The target is a phage protein from an unclassified Ferrovum.

Target sequence: MTKLNKQEQAQFLLDAVDHLKSETDKHEHINGAFRGLVYSVVETLGQLVGDPELPQHMKSGIEGALEVAREIQHTISHH

Starting binder sequence: SREELIKLLRILLNRKEEKKEYKKEKVKKASKEEKEKLKEELEEVIEGYKKLIKIFKDDEEVKSILEEILNIYEEIYEVLIKNL

Folding the sequences together gives this model.
Amino acid sequence: MTKLNKQEQAQFLLDAVDHLKSETDKHEHINGAFRGLVYSVVETLGQLVGDPELPQHMKSGIEGALEVAREIQHTISHH
Amino acid sequence: SREELIKLLRILLNRKEEKKEYKKEKVKKASKEEKEKLKEELEEVIEGYKKLIKIFKDDEEVKSILEEILNIYEEIYEVLIKNL
């Protein structure tokens, strides 16, 4: 198992948000199964924004990704 | 892709393992209102992961990582229920 540093984790989370956005835009993949995964991504991004080990040049990108992830979460959770 | 999903899940798992005990302590100290909100959120998260595990039932590597993440959320949920 390769352990990723904070910059590498942040980059994968940025990429993951882009993929999740693409999947939710297809509509056929929006269901309860993604709810847990999106929740985990939102929670992790929120923790990372406040992490002092996060390189400062990545902070605004992570904040943007958090905003997108919360929008995805809201889309999946609507009635 | 599958490779990207596995990398995401491993990142999520590592972060959840690192923060598990802190989250358990935070749940114990949460207000009644915060506990009730968190209970609803965790139930949805746990249900979601169970559905994902069924979807990936034939992919042992993905399924295993999902089960480890689910277990962490279930441990936190148990602490929450015991402290409602």

All structures and binding effects described here were predicted by computation, not measured in a laboratory.

The first variant was Arg15Asp, in the binder's first helix. Arg15 lay against the target's Thr44 and formed a salt bridge with its Asp51, but also sat near its positive Lys6. Compared with the starting design, the variant was predicted to bind better. Asp15 hydrogen-bonded to Thr44, and binder Lys19 gained a hydrogen bond to target Gln47. A short acid probably suited Thr44 while relieving the repulsion from Lys6. This became the parent sequence, the basis for further edits.

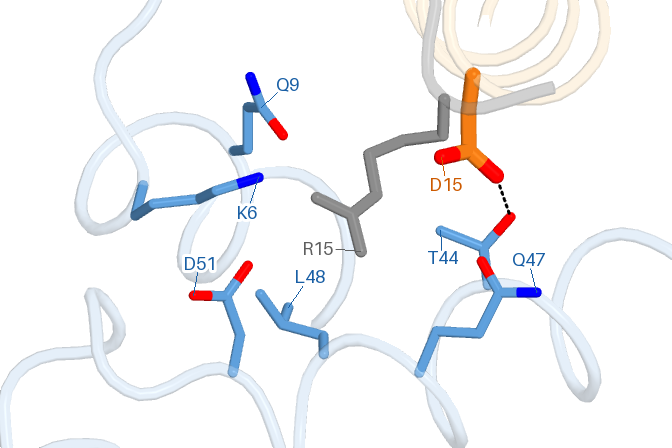
Arg15Asp near target Lys6, Thr44 and Asp51, with the old side chain gray, the new one orange and target residues blue. Only one of the repeated predictions is pictured each time, with dashes for its possible hydrogen bonds; the discussion ignores those that don't recur across predictions.

Glu41Phe, in the second helix, replaced a glutamate that touched and hydrogen-bonded to target Tyr39. With this edit, predicted recognition of the target deteriorated sharply. No reliable bound arrangement emerged, perhaps because a phenyl ring could not supply the hydrogen bond.

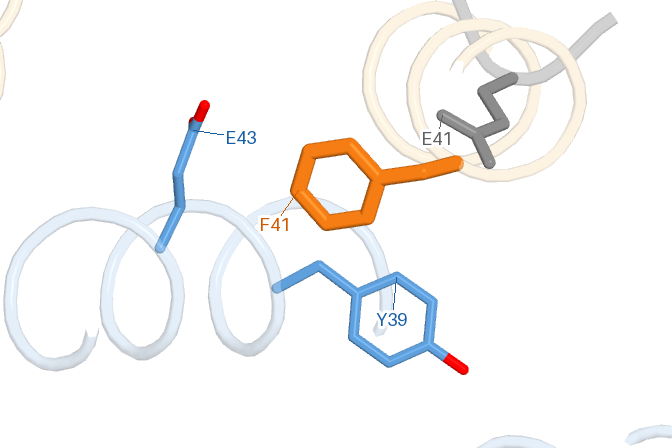
Glu41Phe beside target Tyr39 and Glu43.

Asp15Ser/Tyr49Ser shortened two hydrogen-bonding side chains. Asp15 had bonded to target Thr44, while Tyr49, in the second helix, bonded to target Ser40 and rested on Gly36 and Leu37. The model indicated a greatly weakened interface. It could not place the binder with confidence, and neither edit could be blamed individually.

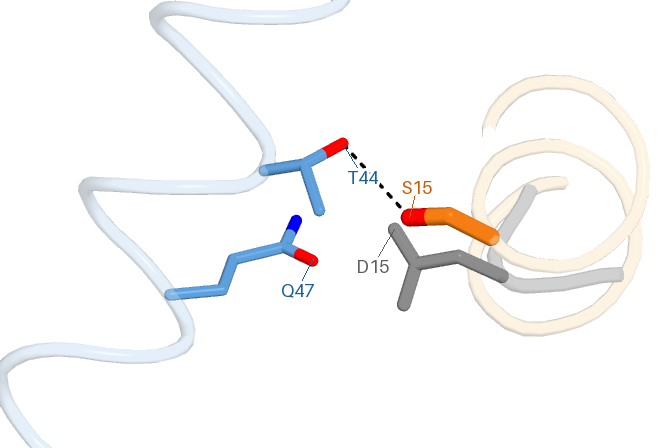
Asp15Ser with target Thr44 and Gln47.

Lys16Leu removed a first-helix salt bridge to target Glu43, along with hydrogen bonds to Thr44 and the Ser40 backbone. For this variant, predicted binding persisted almost unchanged. Leu16 made no lasting contact, while binder Tyr49 gained a hydrogen bond to the target's Gly36 backbone. The lysine's bonds apparently added little overall, but the parent sequence was kept.

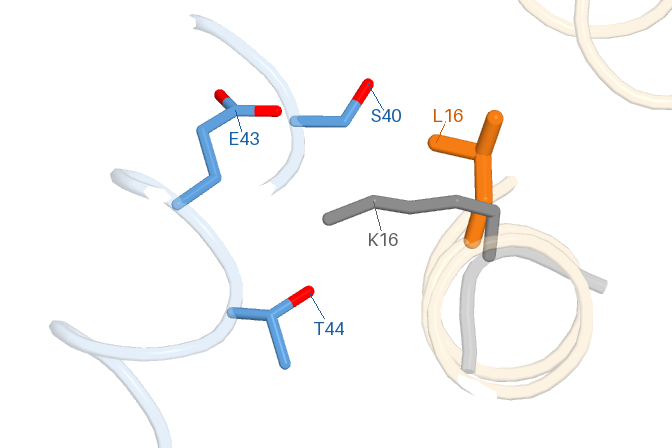
Lys16Leu with target Ser40, Glu43 and Thr44.

Leu12Ile/Tyr49Phe reshaped a first-helix leucine lying against target Ser40 and Val41, and removed the tyrosine hydroxyl that bonded to Ser40. The pair was a large predicted loss for binding. No dependable complex was obtained. The missing hydroxyl, isoleucine's branching near the backbone, or both could have been responsible.

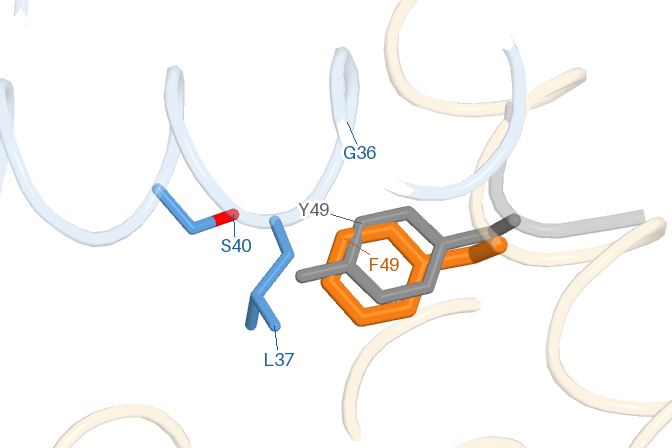
Tyr49Phe with target Gly36, Leu37 and Ser40.

Ile11Ala/Asn14Gln changed two first-helix positions. Ile11 had touched target Leu4 and Phe12, whereas Asn14 had no consistent partner. Modeling suggested that the binder gained affinity. Ala11 nestled against target Gln9 and Phe12, with a backbone hydrogen bond to Gln9. Gln14 reached target Lys3 and Leu4, bonding to the Leu4 backbone. Less bulk at one position and more reach at the other may have worked together, and both edits entered the parent sequence.

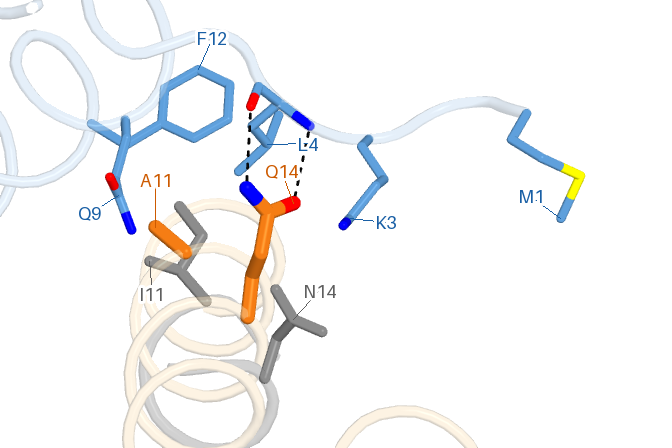
Ile11Ala/Asn14Gln with target Lys3, Leu4, Gln9 and Phe12.

Gln14Ala/Leu38Ala trimmed that glutamine and a second-helix leucine that only grazed target Tyr39. Against the parent sequence, predicted binding was far worse. Neither alanine held a contact, and binder Ala11 lost its hold on target Gln9. Losing the glutamine's bond to Leu4 was a plausible cause, although Leu38 might also have supported the binder's fold.

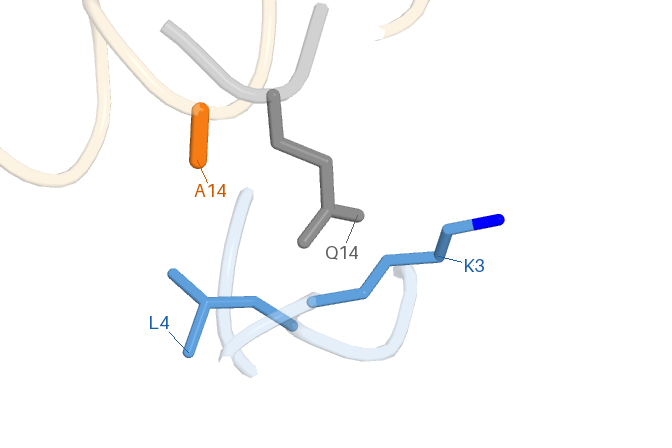
Gln14Ala with target Lys3 and Leu4.

Val45Asn put an amide in place of a second-helix valine that sat against target Gly36 and Tyr39. Once it was made, computed recognition deteriorated greatly. Asn45 touched the same residues, but Tyr73, in the binder's third helix, lost its packing against Tyr39. This patch probably favored a nonpolar side chain, since covering an amide without a hydrogen-bond partner is costly.

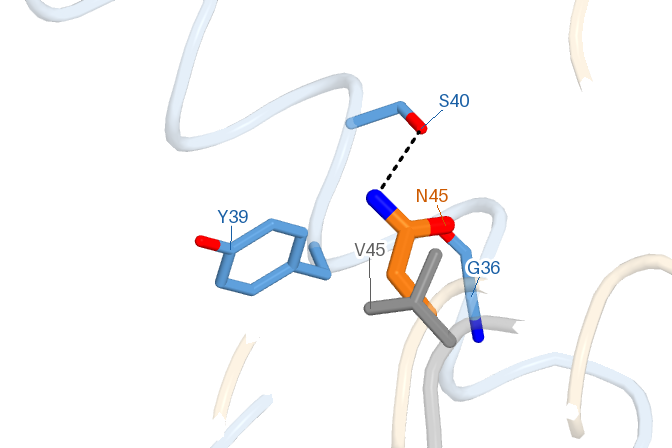
Val45Asn with target Gly36, Tyr39 and Ser40.

Ala11Asn enlarged the binder residue tucked against target Gln9 and Phe12. According to the model, this weakened the interface severely. Asn11 only brushed the target, and binder Gln14 lost its grip on target Leu4. The larger, polar side chain seemed to prevent a close approach.

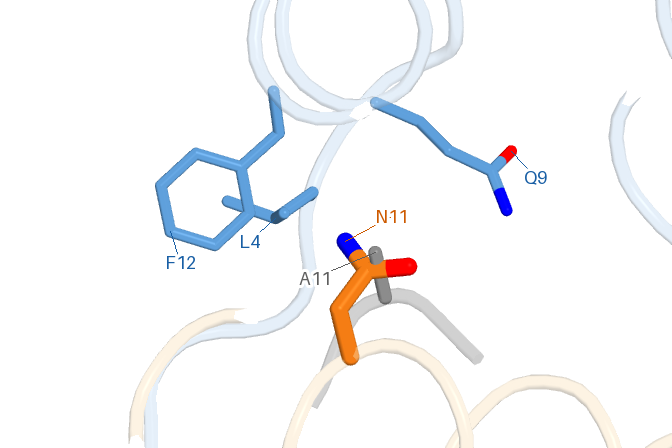
Ala11Asn with target Leu4, Gln9 and Phe12.

Tyr49Met offered a flexible, nonpolar chain where the tyrosine touched target Gly36 and hydrogen-bonded to Ser40. For this variant, binding was expected to deteriorate drastically. The binder found no convincing placement, suggesting that hydrophobic bulk alone was insufficient.

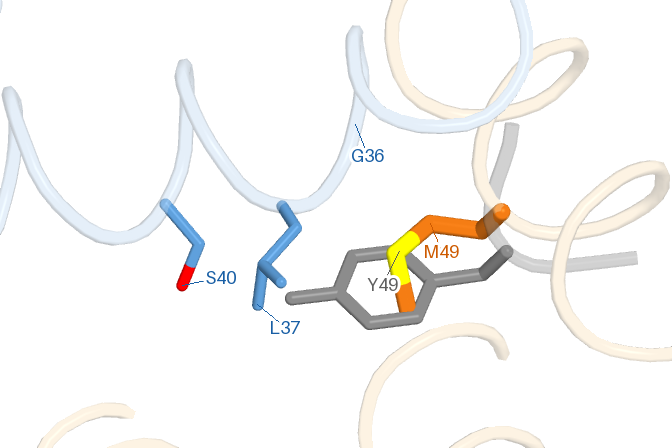
Tyr49Met with target Gly36, Leu37 and Ser40.

Tyr49Leu tried a branched hydrocarbon at the same site by target Gly36 and Ser40. It was a heavy predicted loss for binding. Again no trustworthy complex formed, consistent with leucine lacking both the ring and the hydroxyl.

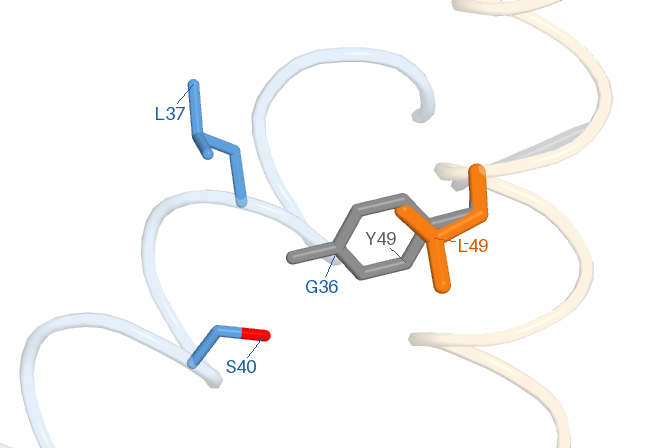
Tyr49Leu, laid onto the parent's pose, with target Gly36, Leu37 and Ser40.

Tyr49Asn exchanged the tyrosine bonded to target Ser40 for a shorter polar residue. Modeling suggested that the binder lost much of its affinity. Its position on the target was uncertain here too. Taken together, the substitutions implied that this site needed a hydrogen-bonding group held out on a long, rigid side chain.

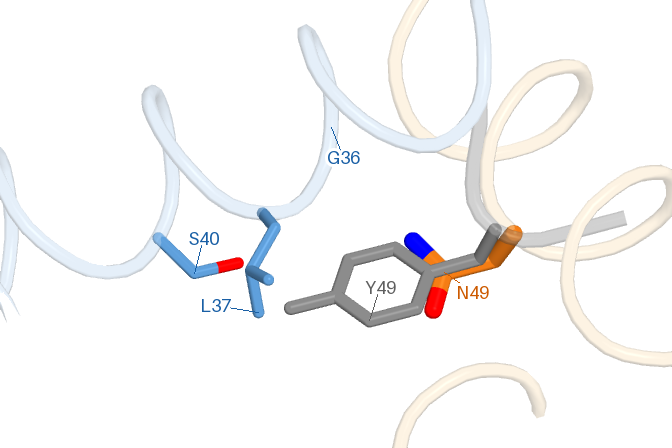
Tyr49Asn with target Gly36, Leu37 and Ser40.

Ala11Ile/Glu41Pro restored the original isoleucine beside target Gln9 and Phe12, and replaced the glutamate bonded to target Tyr39. Relative to the parent sequence, the prediction was much worse. Ile11 touched Leu4, Gln9 and Phe12 but lacked the backbone bond to Gln9, and Pro41 touched Tyr39 without bonding to it. Proline may also have distorted the helix, though the two effects could not be separated.

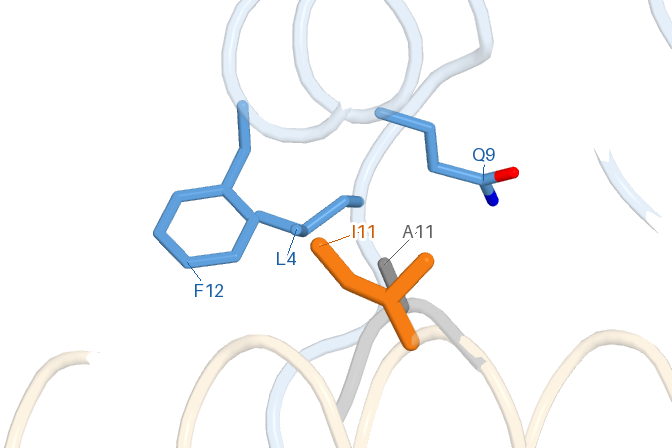
Ala11Ile with target Leu4, Gln9 and Phe12.

Asp15Glu lengthened the acid bonded to target Thr44 by one methylene. With that change, modeled recognition deteriorated steeply. Glu15 gained a salt bridge to target Lys6 and a hydrogen bond to Gln9, but lost the Thr44 bond and approached the negative Asp51. Binder Lys19 also let go of target Gln47. Length therefore appeared to matter as well as charge, and a new salt bridge did not guarantee a better prediction.

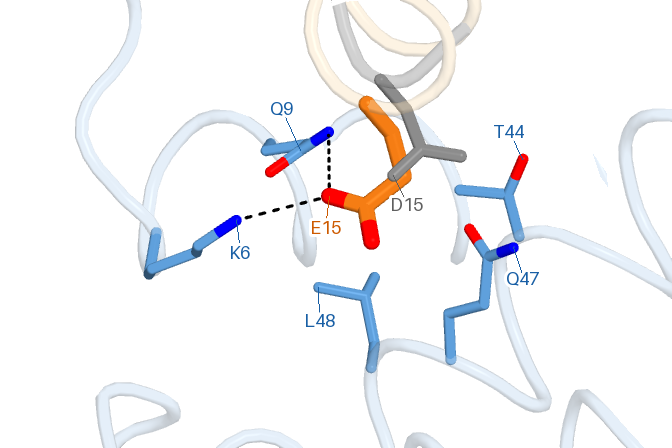
Asp15Glu with target Lys6, Gln9, Thr44 and Gln47.

Glu41Leu/Val45Trp altered two second-helix neighbors of target Tyr39, the hydrogen-bonding glutamate and the valine that also covered Gly36. The model reported a much weaker interface. It produced no credible bound structure. Tryptophan may have been too large, or the glutamate's bond may have been missed.

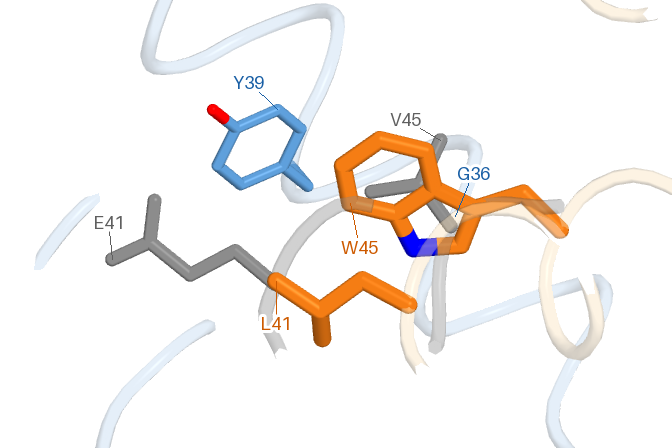
Glu41Leu/Val45Trp with target Gly36 and Tyr39.

Lys7Asn/Lys51Glu replaced two lysines, one in the first helix against target Phe12 and one in the second against target Ala33. For this variant, predicted binding improved greatly. Asn7 stayed against Phe12, while Glu51 hydrogen-bonded to the backbone of target Gly32 and Ala33. These residues begin a helix, where free backbone NH groups and a partial positive charge tend to welcome a carboxylate. That offered a likely explanation, but neither edit was tested alone. Both joined the parent sequence.

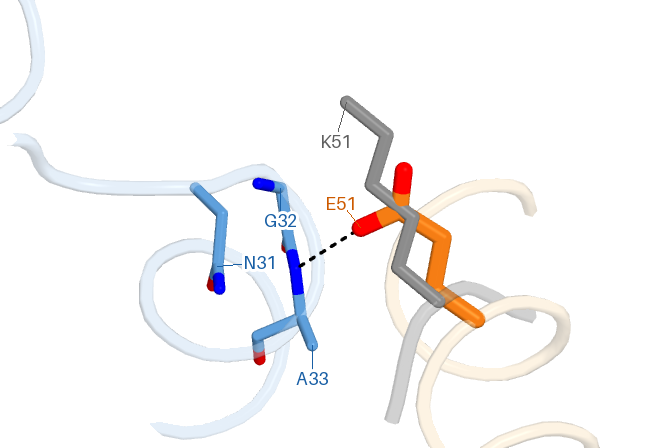
Lys51Glu with target Asn31, Gly32 and Ala33.

Gln14Phe put an aromatic ring where the glutamine touched target Lys3 and bonded to the Leu4 backbone. The edit was a predicted loss for binding. Phe14 merely skimmed the target, and binder Lys16 lost contact with target Ser40. The exposed loop backbone probably preferred a polar partner, and the parent sequence was retained.

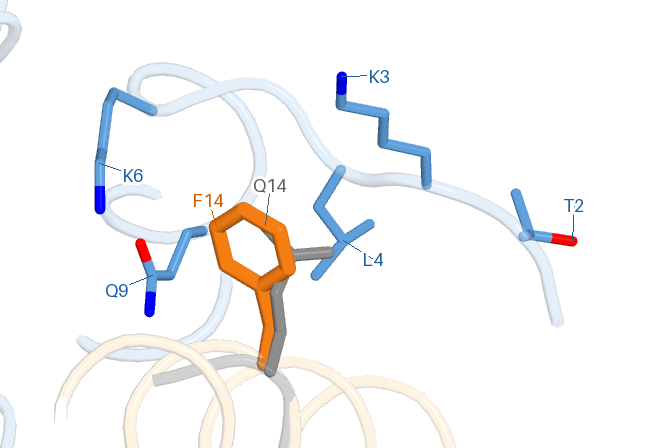
Gln14Phe with target Lys3, Leu4, Lys6 and Gln9.

The best design overall carried Lys7Asn/Ile11Ala/Asn14Gln/Arg15Asp/Lys51Glu. It was predicted to bind far better than the starting design, with a confidently modeled interface.

Final binder sequence: SREELINLLRALLQDKEEKKEYKKEKVKKASKEEKEKLKEELEEVIEGYKELIKIFKDDEEVKSILEEILNIYEEIYEVLIKNL

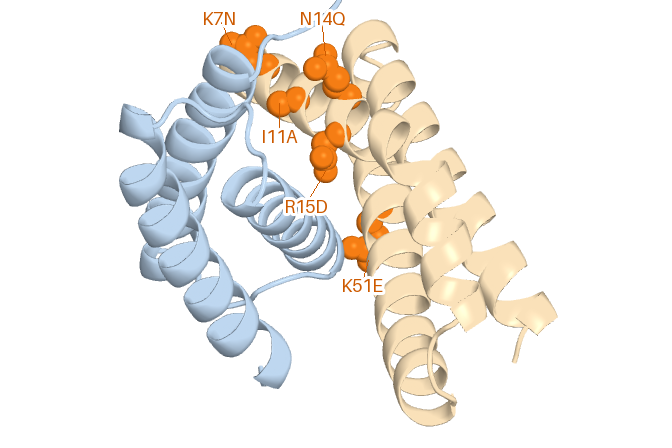
The final complex, with the target pale blue, the binder pale orange and the side chains that differ from the start as orange spheres.

Along the binder's first helix, the predictions favored a small alanine at position 11 against target Gln9 and Phe12, a glutamine at 14 reaching the Leu4 backbone, and a short acid at 15 for Thr44. Binder Leu8 and Leu12 supplied nonpolar packing around target Val41, though neither was varied alone. Lys16 appeared replaceable despite its polar bonds.

Along the second helix, they favored Tyr49 bonding to target Ser40, a compact nonpolar Val45 over Gly36 and Tyr39, and Glu41 bonding to Tyr39. They also favored Glu51 at the target's Gly32 and Ala33 backbone, in combination with Asn7 beside Phe12. They argued against replacing Tyr49, putting an amide at 11 or 45, lengthening the acid at 15, or trading the hydrogen bonds at 14 and 41 for hydrophobic bulk.